Single replacements in a nanobody against a Bacillales rRNA methyltransferase

Target, an rRNA methyltransferase from Bacillales: MWIKGNGRLISITDESRVKFRTNISKSILDQLNKLAIENNTHVNYLIESGLVAVLSEGFISYNKELRPKDRVQYKTTYDKDLLENVKQFAKQHGLFINDVIEYSVKHINLENIKNSAYRNRVE

Starting nanobody, numbered sequentially rather than by an antibody scheme: EVQLVESGGRLVRTGGSLRLSCAASGFSLSPYAMGWFRQAPGKEREVVAAILRSASITWHADFVKGRFTISRDNAKNTVYLQMNSLKPEDTAVYYCAASDASKNFIFRENYDYWGQGTQVTVSS

The two are predicted to dock like this:
Amino acid sequence: MWIKGNGRLISITDESRVKFRTNISKSILDQLNKLAIENNTHVNYLIESGLVAVLSEGFISYNKELRPKDRVQYKTTYDKDLLENVKQFAKQHGLFINDVIEYSVKHINLENIKNSAYRNRVE
Amino acid sequence: EVQLVESGGRLVRTGGSLRLSCAASGFSLSPYAMGWFRQAPGKEREVVAAILRSASITWHADFVKGRFTISRDNAKNTVYLQMNSLKPEDTAVYYCAASDASKNFIFRENYDYWGQGTQVTVSS
Repeated sequence: MWIKGNGRLISITDESRVKFRTNISKSILDQLNKLAIENNTHVNYLIESGLVAVLSEGFISYNKELRPKDRVQYKTTYDKDLLENVKQFAKQHGLFINDVIEYSVKHINLENIKNSAYRNRVE
Repeated sequence: EVQLVESGGRLVRTGGSLRLSCAASGFSLSPYAMGWFRQAPGKEREVVAAILRSASITWHADFVKGRFTISRDNAKNTVYLQMNSLKPEDTAVYYCAASDASKNFIFRENYDYWGQGTQVTVSS
């Protein structure tokens, strides 16, 4: 699907992104929304930054007894390949995908987030 | 037939900059995750940076973070590594590699295609 943007045709369907619904702590989502505003970015880009960091560690130390009790539905888009990697990682560690997403928030690299948003604008 | 060819490696002084290129021939890079690896004499090949096929998801090893930037241009069938603030410890042969985008990008064994390498030497 193509649309006109600033006199150029651009695709509004990004085949590299997928919609994914899961349940995420409302407290964590509120925190992410504030962070997104402060850094001129989007919540899903923040989550993706954290997920890349967790995957690169190759290890997760998750305490299932500390799972949040305030999880609410949250739907957004993710890079398709990244999400598939995260699904495999969660399975390998006996975790749900939202466990990994919530864990990743403390691993977000804000410097990379600004660069990613800038690169998306320029491309 | 299927080939990755790195270029741009040379001798530079400490603090200098260098841009490496990796061009594919005989196949398209667009369905692959791409990585840059390096191997210094007497050391194991280590991942430096990776980029997924969308180009918006990148990763850089801590030892190069803030100094190196991976990018790709699928229309030119090419992957780049911009290297700034070079140090003598960056001296190595740099390799470009391609992997199935659904596999974890930090593991060398997940990369199916490899270039021949390009030498980067950083002098004091």

All structures and outcomes below were predicted by computation, and none was verified by measurement.

Trial 1. Aspartate in place of the binder's Asn104, in CDR3: predicted to be unfavorable. The backbone of Asn104 had hydrogen bonded to target Asn85, whereas the variant could not be placed on the target with confidence. Aspartate has nearly the same shape as asparagine, so the negative charge or the missing amide donor may have been responsible. The starting design was retained.

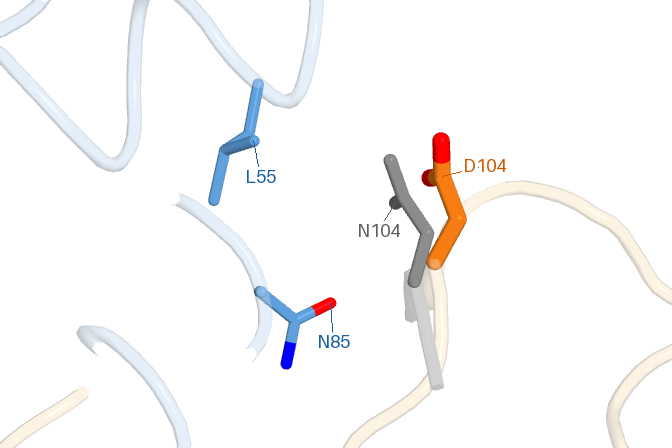
Aspartate (orange) in place of binder Asn104 (gray), laid onto the earlier design's pose, with target Leu55 and Asn85 in blue. Each close-up shows one of several predicted models, with close polar atoms joined by dashes; the text goes by what most predictions agree on, which may be fewer bonds.

Trial 2. The short version for glutamine in place of Phe107, in CDR3: much better predicted binding. Phenylalanine had made no consistent contact, and glutamine only grazed target Gly58. The larger changes lay elsewhere: binder Ile57 now packed against target Leu82, binder Asn104 rested on target Leu55, and the backbone of binder Phe105 hydrogen bonded to target Asn85. Exchanging the ring for a flexible polar chain may have let the loop settle closer. This became the best design so far.

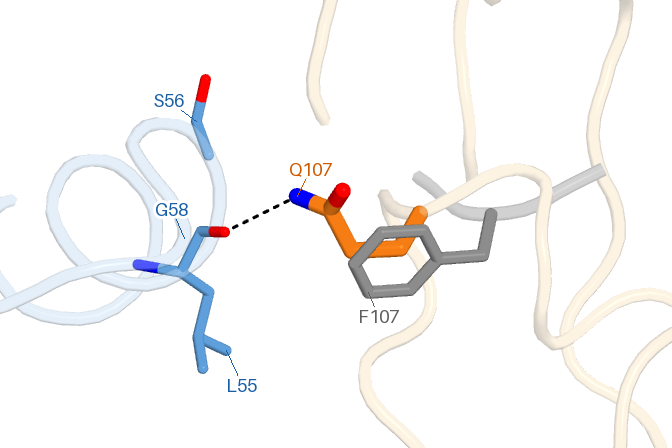
Glutamine in place of binder Phe107, with target Leu55, Ser56 and Gly58.

Trial 3. With glycine in place of Ala55, in CDR2, the binder was predicted to lose much affinity relative to the best design so far. Alanine had no regular partner on the target, yet without it no reliable binding arrangement emerged. Direct contacts did not explain this, though glycine may have loosened a loop that carried several interface residues. Alanine stayed.

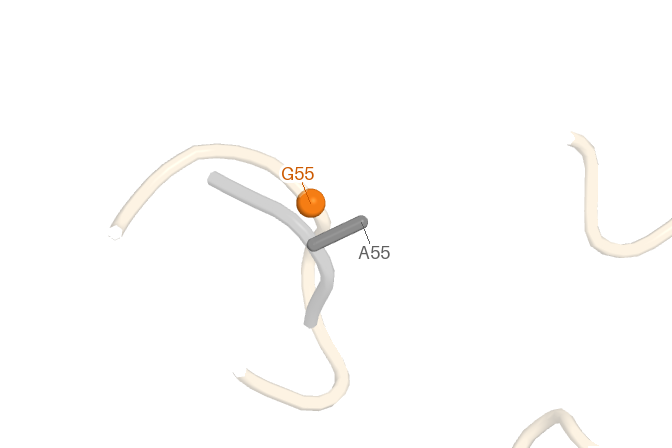
Glycine in place of binder Ala55, with no target residue close enough to draw.

Trial 4. The computed binding call for alanine in place of Gln107 was a large loss. Glutamine had only brushed target Gly58, but the alanine variant had no well-defined position on the target. Removing the phenylalanine's bulk therefore seemed insufficient to explain trial 2, and glutamine's length or polar amide probably mattered too. Gln107 was kept.

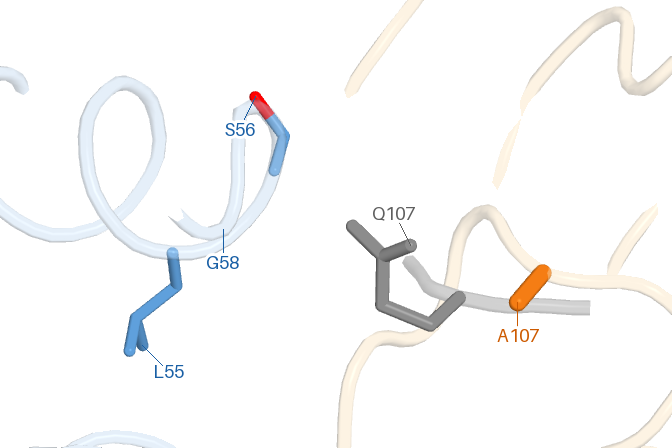
Alanine in place of binder Gln107, with target Leu55, Ser56 and Gly58.

Trial 5. Glycine in place of Ser99, in CDR3: favorable in the prediction. Neither residue made lasting contact with the target, but the backbone of binder Arg53, in CDR2, gained a hydrogen bond to target Asp81. Glycine allows backbone angles that other residues resist, which may have helped the loops seat together. The replacement was carried forward with Gln107.

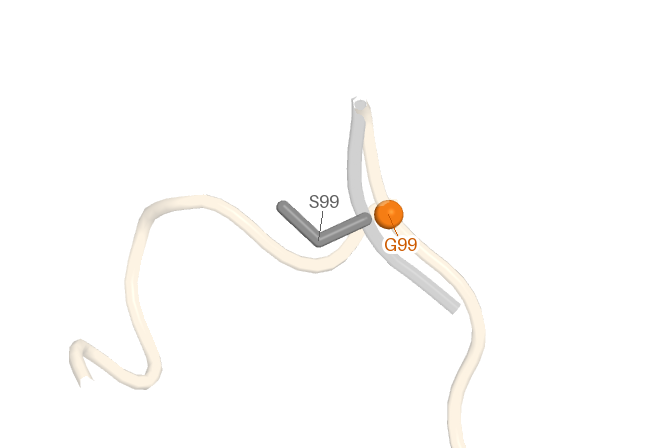
Glycine in place of binder Ser99, with no target residue near enough to show.

Trial 6. In short, aspartate in place of Phe105, in CDR3, was expected to give much worse binding. Phe105 had hydrogen bonded through its backbone to target Asn85, and the variant gave no trustworthy complex. Aspartate could in principle make the same backbone bond, so the likelier problem was trading an aromatic ring for a charge near the target's hydrophobic Val52 and Leu55. The replacement was dropped.

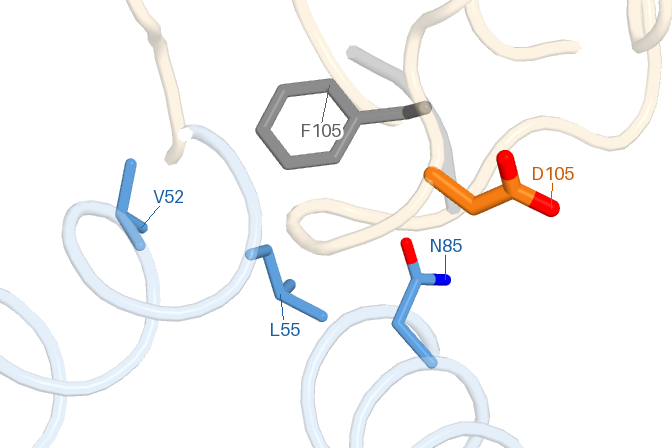
Aspartate in place of binder Phe105, laid onto the earlier design's pose, with target Val52, Leu55 and Asn85.

Trial 7. With tryptophan in place of Asn104, modelled affinity fell far below that of the best design so far. Asparagine had packed against target Leu55 and hydrogen bonded to its backbone. Tryptophan instead bonded through its own backbone to target Asn85. Binder Ile57 and Ile106 lost their packing on target Leu82 and Leu55, respectively, and binder Ser102 lost its backbone bond to target Asn85. The large ring apparently disturbed the fit well beyond its own site, and it was not kept.

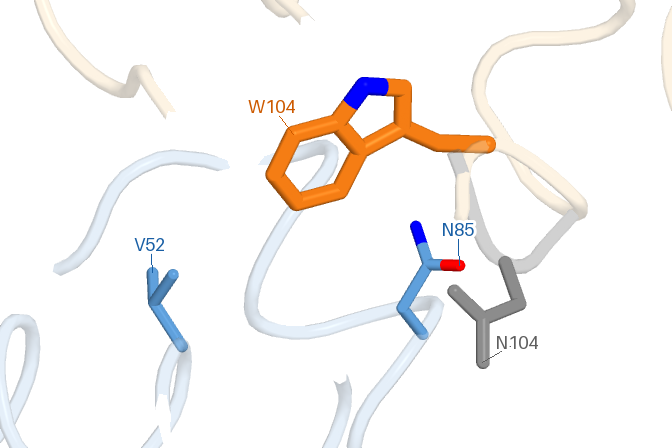
Tryptophan in place of binder Asn104, with the old binder laid onto the new pose beside target Val52 and Asn85.

Trial 8. The binding call for leucine in place of Lys103, in CDR3, was a large predicted loss. The lysine's backbone had hydrogen bonded to target Asn85, while the leucine variant's placement was uncertain. A backbone contact did not explain the side-chain preference, though a branched hydrophobic residue may have suited the loop less well than a flexible charged one. Lysine remained.

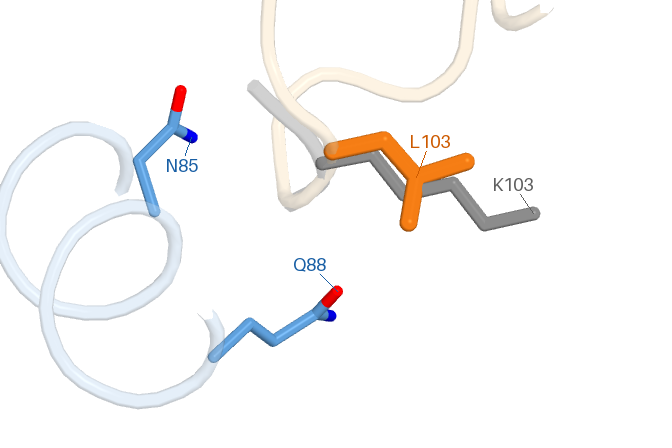
Leucine in place of binder Lys103, laid onto the earlier design's pose, with target Asn85 and Gln88.

Trial 9. Phenylalanine in place of the binder's Ser56, in CDR2: predicted to be strongly unfavorable. Serine had lain against target Tyr118 and made a backbone hydrogen bond to target Lys114, whereas phenylalanine only skimmed target Asn120. Binder Arg53 lost its packing and backbone bond with target Asp81, and binder Asn104 exchanged its hydrogen bond to target Leu55 for a backbone bond to target Asn85. New packing of binder Phe105 on target Val52 did not compensate. The ring was probably too large for the site, and serine stayed.

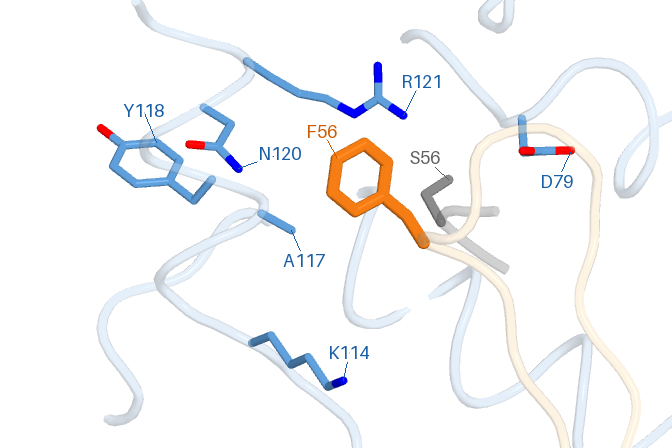
Phenylalanine in place of binder Ser56, with target residues including Lys114, Tyr118 and Asn120.

Trial 10. The short version for leucine in place of Trp59, in CDR2: predicted to give far weaker binding. Tryptophan had covered target Val52 and Ser56, but leucine reached only the serine. Binder Arg53 stopped packing on target Asp81, and hydrogen bonds from binder Ser102 to target Asn85 and from binder Asn104 to target Leu55 disappeared. Binder Phe105 gained packing on target Asn85, while binder Asp62 came near the similarly charged target Glu57. The broad indole seemed necessary to span this stretch of helix, and it was retained.

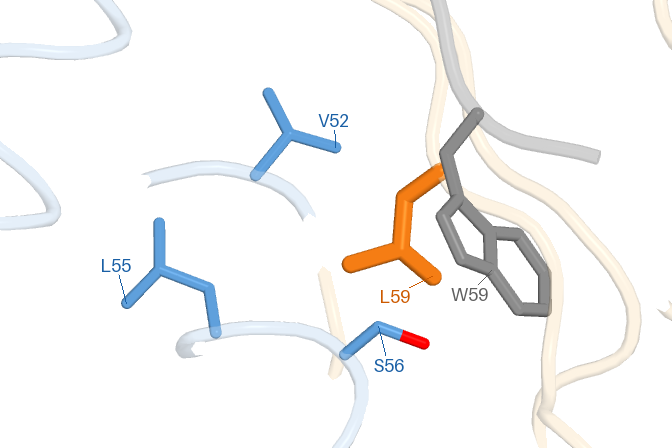
Leucine in place of binder Trp59, with target Val52, Leu55 and Ser56.

Trial 11. With lysine in place of Arg53, in CDR2, the binder was expected to show much lower affinity than the best design so far. Arginine had engaged target Asp81 through a salt bridge, packing and a backbone hydrogen bond. Lysine preserved the charge but yielded no dependable complex, suggesting that arginine's reach and flat, hydrogen-bonding guanidinium group mattered. Arginine was kept.

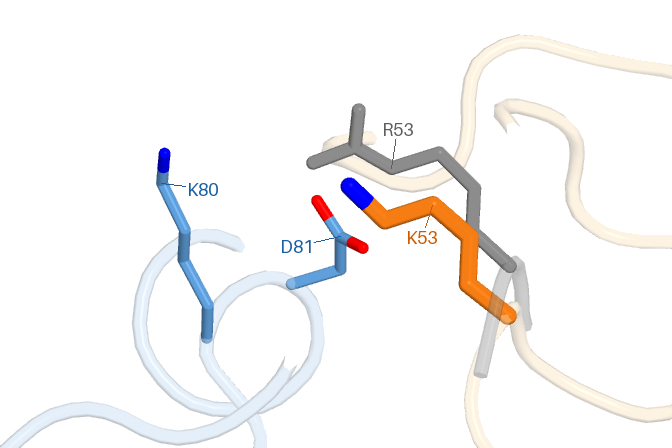
Lysine in place of binder Arg53, with target Lys80 and Asp81.

Trial 12. The modelled binding call for serine in place of Asn104 was a large loss. Serine gave up the packing and hydrogen bond with target Leu55 and made only glancing contact with target Asn85. Binder Phe105 took over from Ile106 against target Leu55 but lost its backbone bond to target Asn85, and binder Ile57 left target Leu82. With aspartate, tryptophan and serine all ranked lower, the position appeared to need a neutral amide of about asparagine's length. Asn104 stayed.

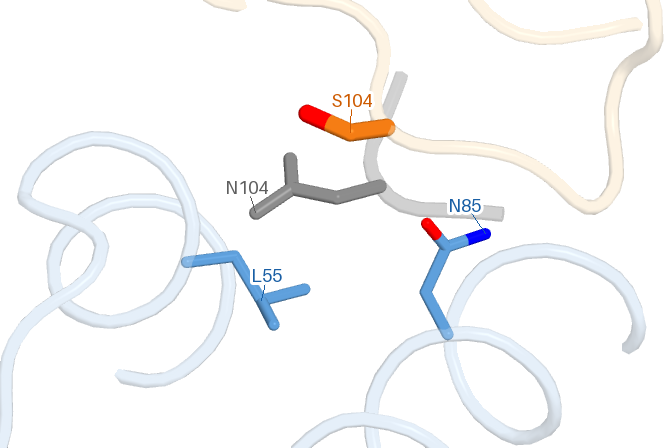
Serine in place of binder Asn104, with target Leu55 and Asn85.

Trial 13. Aspartate in place of Pro31, in CDR1: computed to be favorable. Neither residue touched the target consistently, and no contacts changed elsewhere, so the interface offered no explanation. An effect on loop shape or overall charge was possible. Asp31 joined Gly99 and Gln107 in the best design so far.

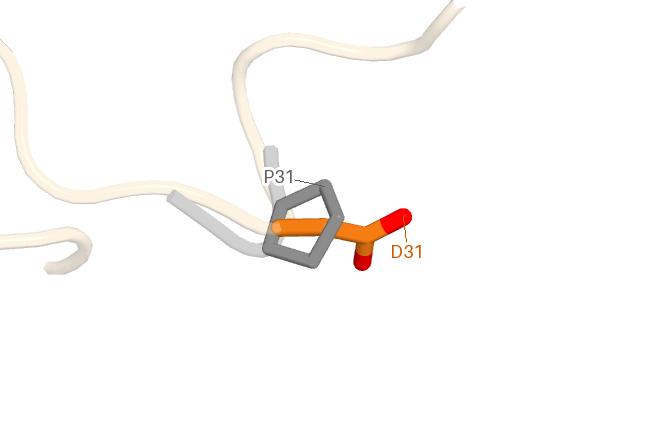
Aspartate in place of binder Pro31, with no target residue within drawing range.

Trial 14. In brief, glutamine in place of Leu52, in CDR2, left predicted binding about the same. Leucine had packed against target Asp81 and Leu82. Glutamine kept the first contact and hydrogen bonded to target Asn85, while binder Ser56 gained packing on target Lys114. However, binder Arg53 lost its packing and backbone bond with target Asp81, and binder Ser54 lost its hydrogen bond to target Asp79. Gains and losses seemed to cancel, and leucine remained.

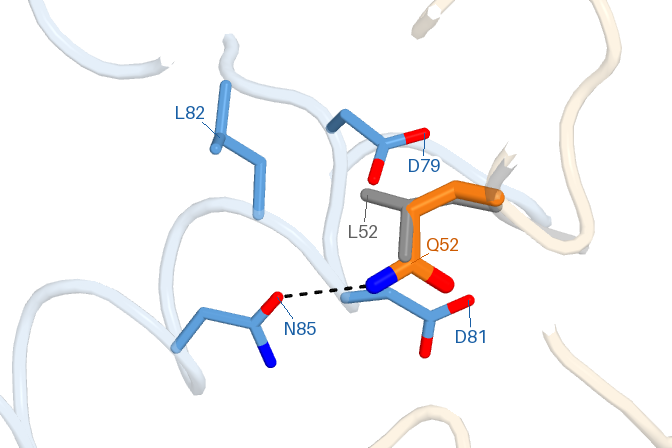
Glutamine in place of binder Leu52, with target Asp79, Asp81, Leu82 and Asn85.

Trial 15. With histidine in place of Leu52, predicted affinity dropped far below that of the best design so far. Where leucine had fitted against target Asp81 and Leu82, histidine left the binder without a convincing placement. Since glutamine had been tolerated, the rigid ring was a likelier cause than polarity. The replacement was set aside.

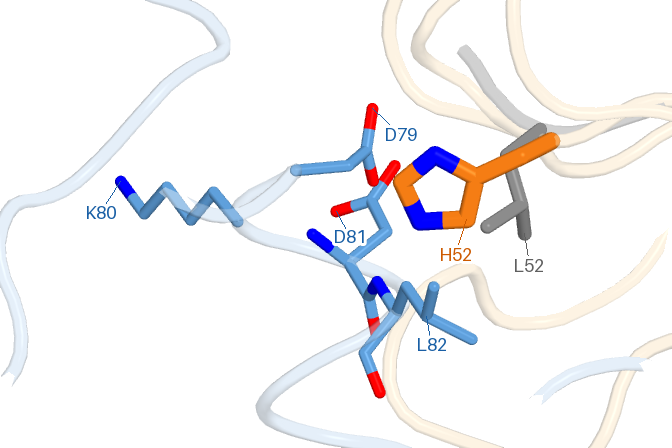
Histidine in place of binder Leu52, laid onto the earlier design's pose, with target Asp79, Lys80, Asp81 and Leu82.

Trial 16. The binding call for arginine in place of Ser102, in CDR3, was a predicted loss. Like serine, arginine packed against target Glu84 and made backbone hydrogen bonds to target Asn85 and Gln88, and it added a backbone-to-backbone bond with that asparagine. Binder Arg53, however, no longer packed on target Asp81. That loss, or the cost of ordering a long side chain, may have outweighed the added bond. Serine was retained.

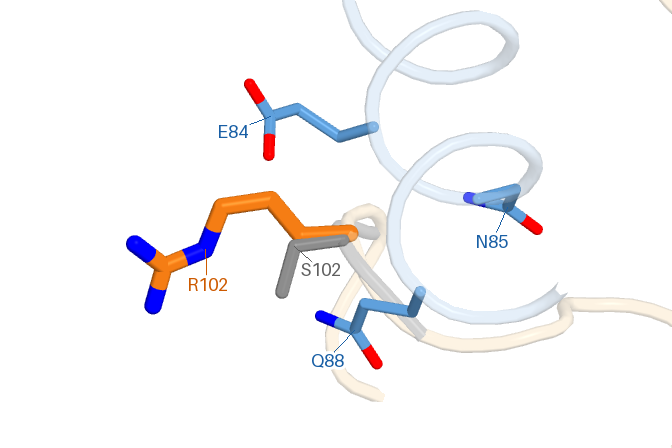
Arginine in place of binder Ser102, with target Glu84, Asn85 and Gln88.

Trial 17. Threonine in place of Ser102: no appreciable effect predicted. Threonine preserved the packing on target Glu84 and the backbone bond to target Gln88, though not the one to target Asn85. Another small hydroxyl residue apparently fitted about as well, and the design was left unchanged.

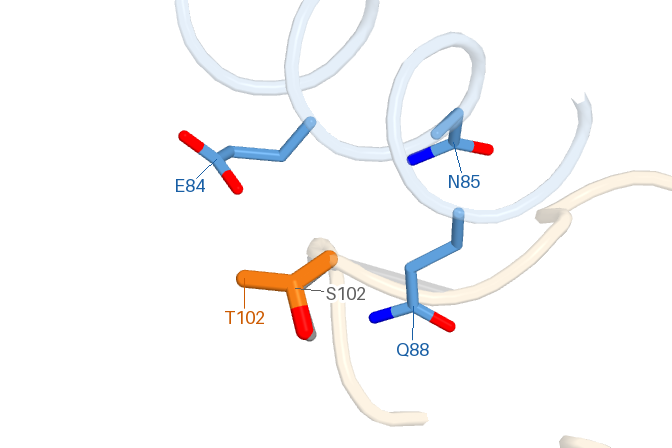
Threonine in place of binder Ser102, with target Glu84, Asn85 and Gln88.

The best design overall came from trial 13, with aspartate in place of Pro31, glycine in place of Ser99 and glutamine in place of Phe107. It was predicted to bind far better than the start, and its interface was modelled with confidence.

Final sequence: EVQLVESGGRLVRTGGSLRLSCAASGFSLSDYAMGWFRQAPGKEREVVAAILRSASITWHADFVKGRFTISRDNAKNTVYLQMNSLKPEDTAVYYCAAGDASKNFIQRENYDYWGQGTQVTVSS

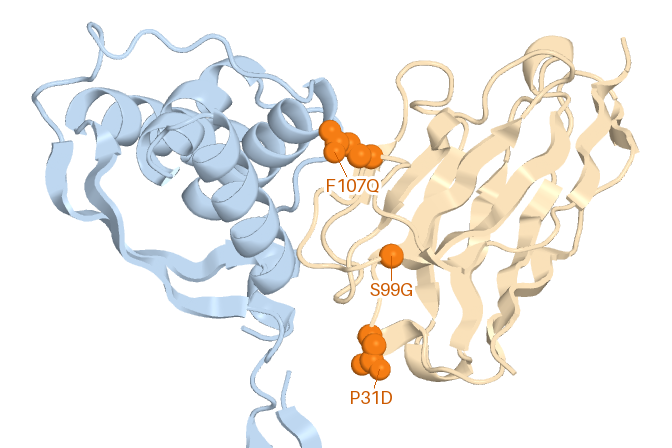
The whole final complex, with the target in pale blue, the binder in pale orange and the side chains that differ from the start as orange spheres.

The predictions favored a binder that held this target with CDR2 and CDR3. In CDR2, they favored arginine at 53 against target Asp81, a broad tryptophan at 59 over target Val52 and Ser56, a small serine at 56, and leucine or glutamine at 52. Binder Ser54 and Ile57, which both met target Asp79, were not varied. In CDR3, the backbone of residues 101 to 103 and 105 hydrogen bonded to target Asn85, while binder Asn104 and Ile106 lay against target Leu55. The preferred side chains there were serine or threonine at 102, lysine at 103, asparagine at 104 and phenylalanine at 105.

The predicted gains all came from binder positions with little or no direct contact, namely Asp31, Gly99 and Gln107, although glycine at 55 showed that such positions could also be costly. The predictions argued against added bulk at binder positions 56, 102 and 104, smaller residues at 59 and 104, and negative charge at 104 and 105. They also disfavored histidine at 52, leucine at 103, alanine or phenylalanine at 107, and even the charge-preserving lysine at 53.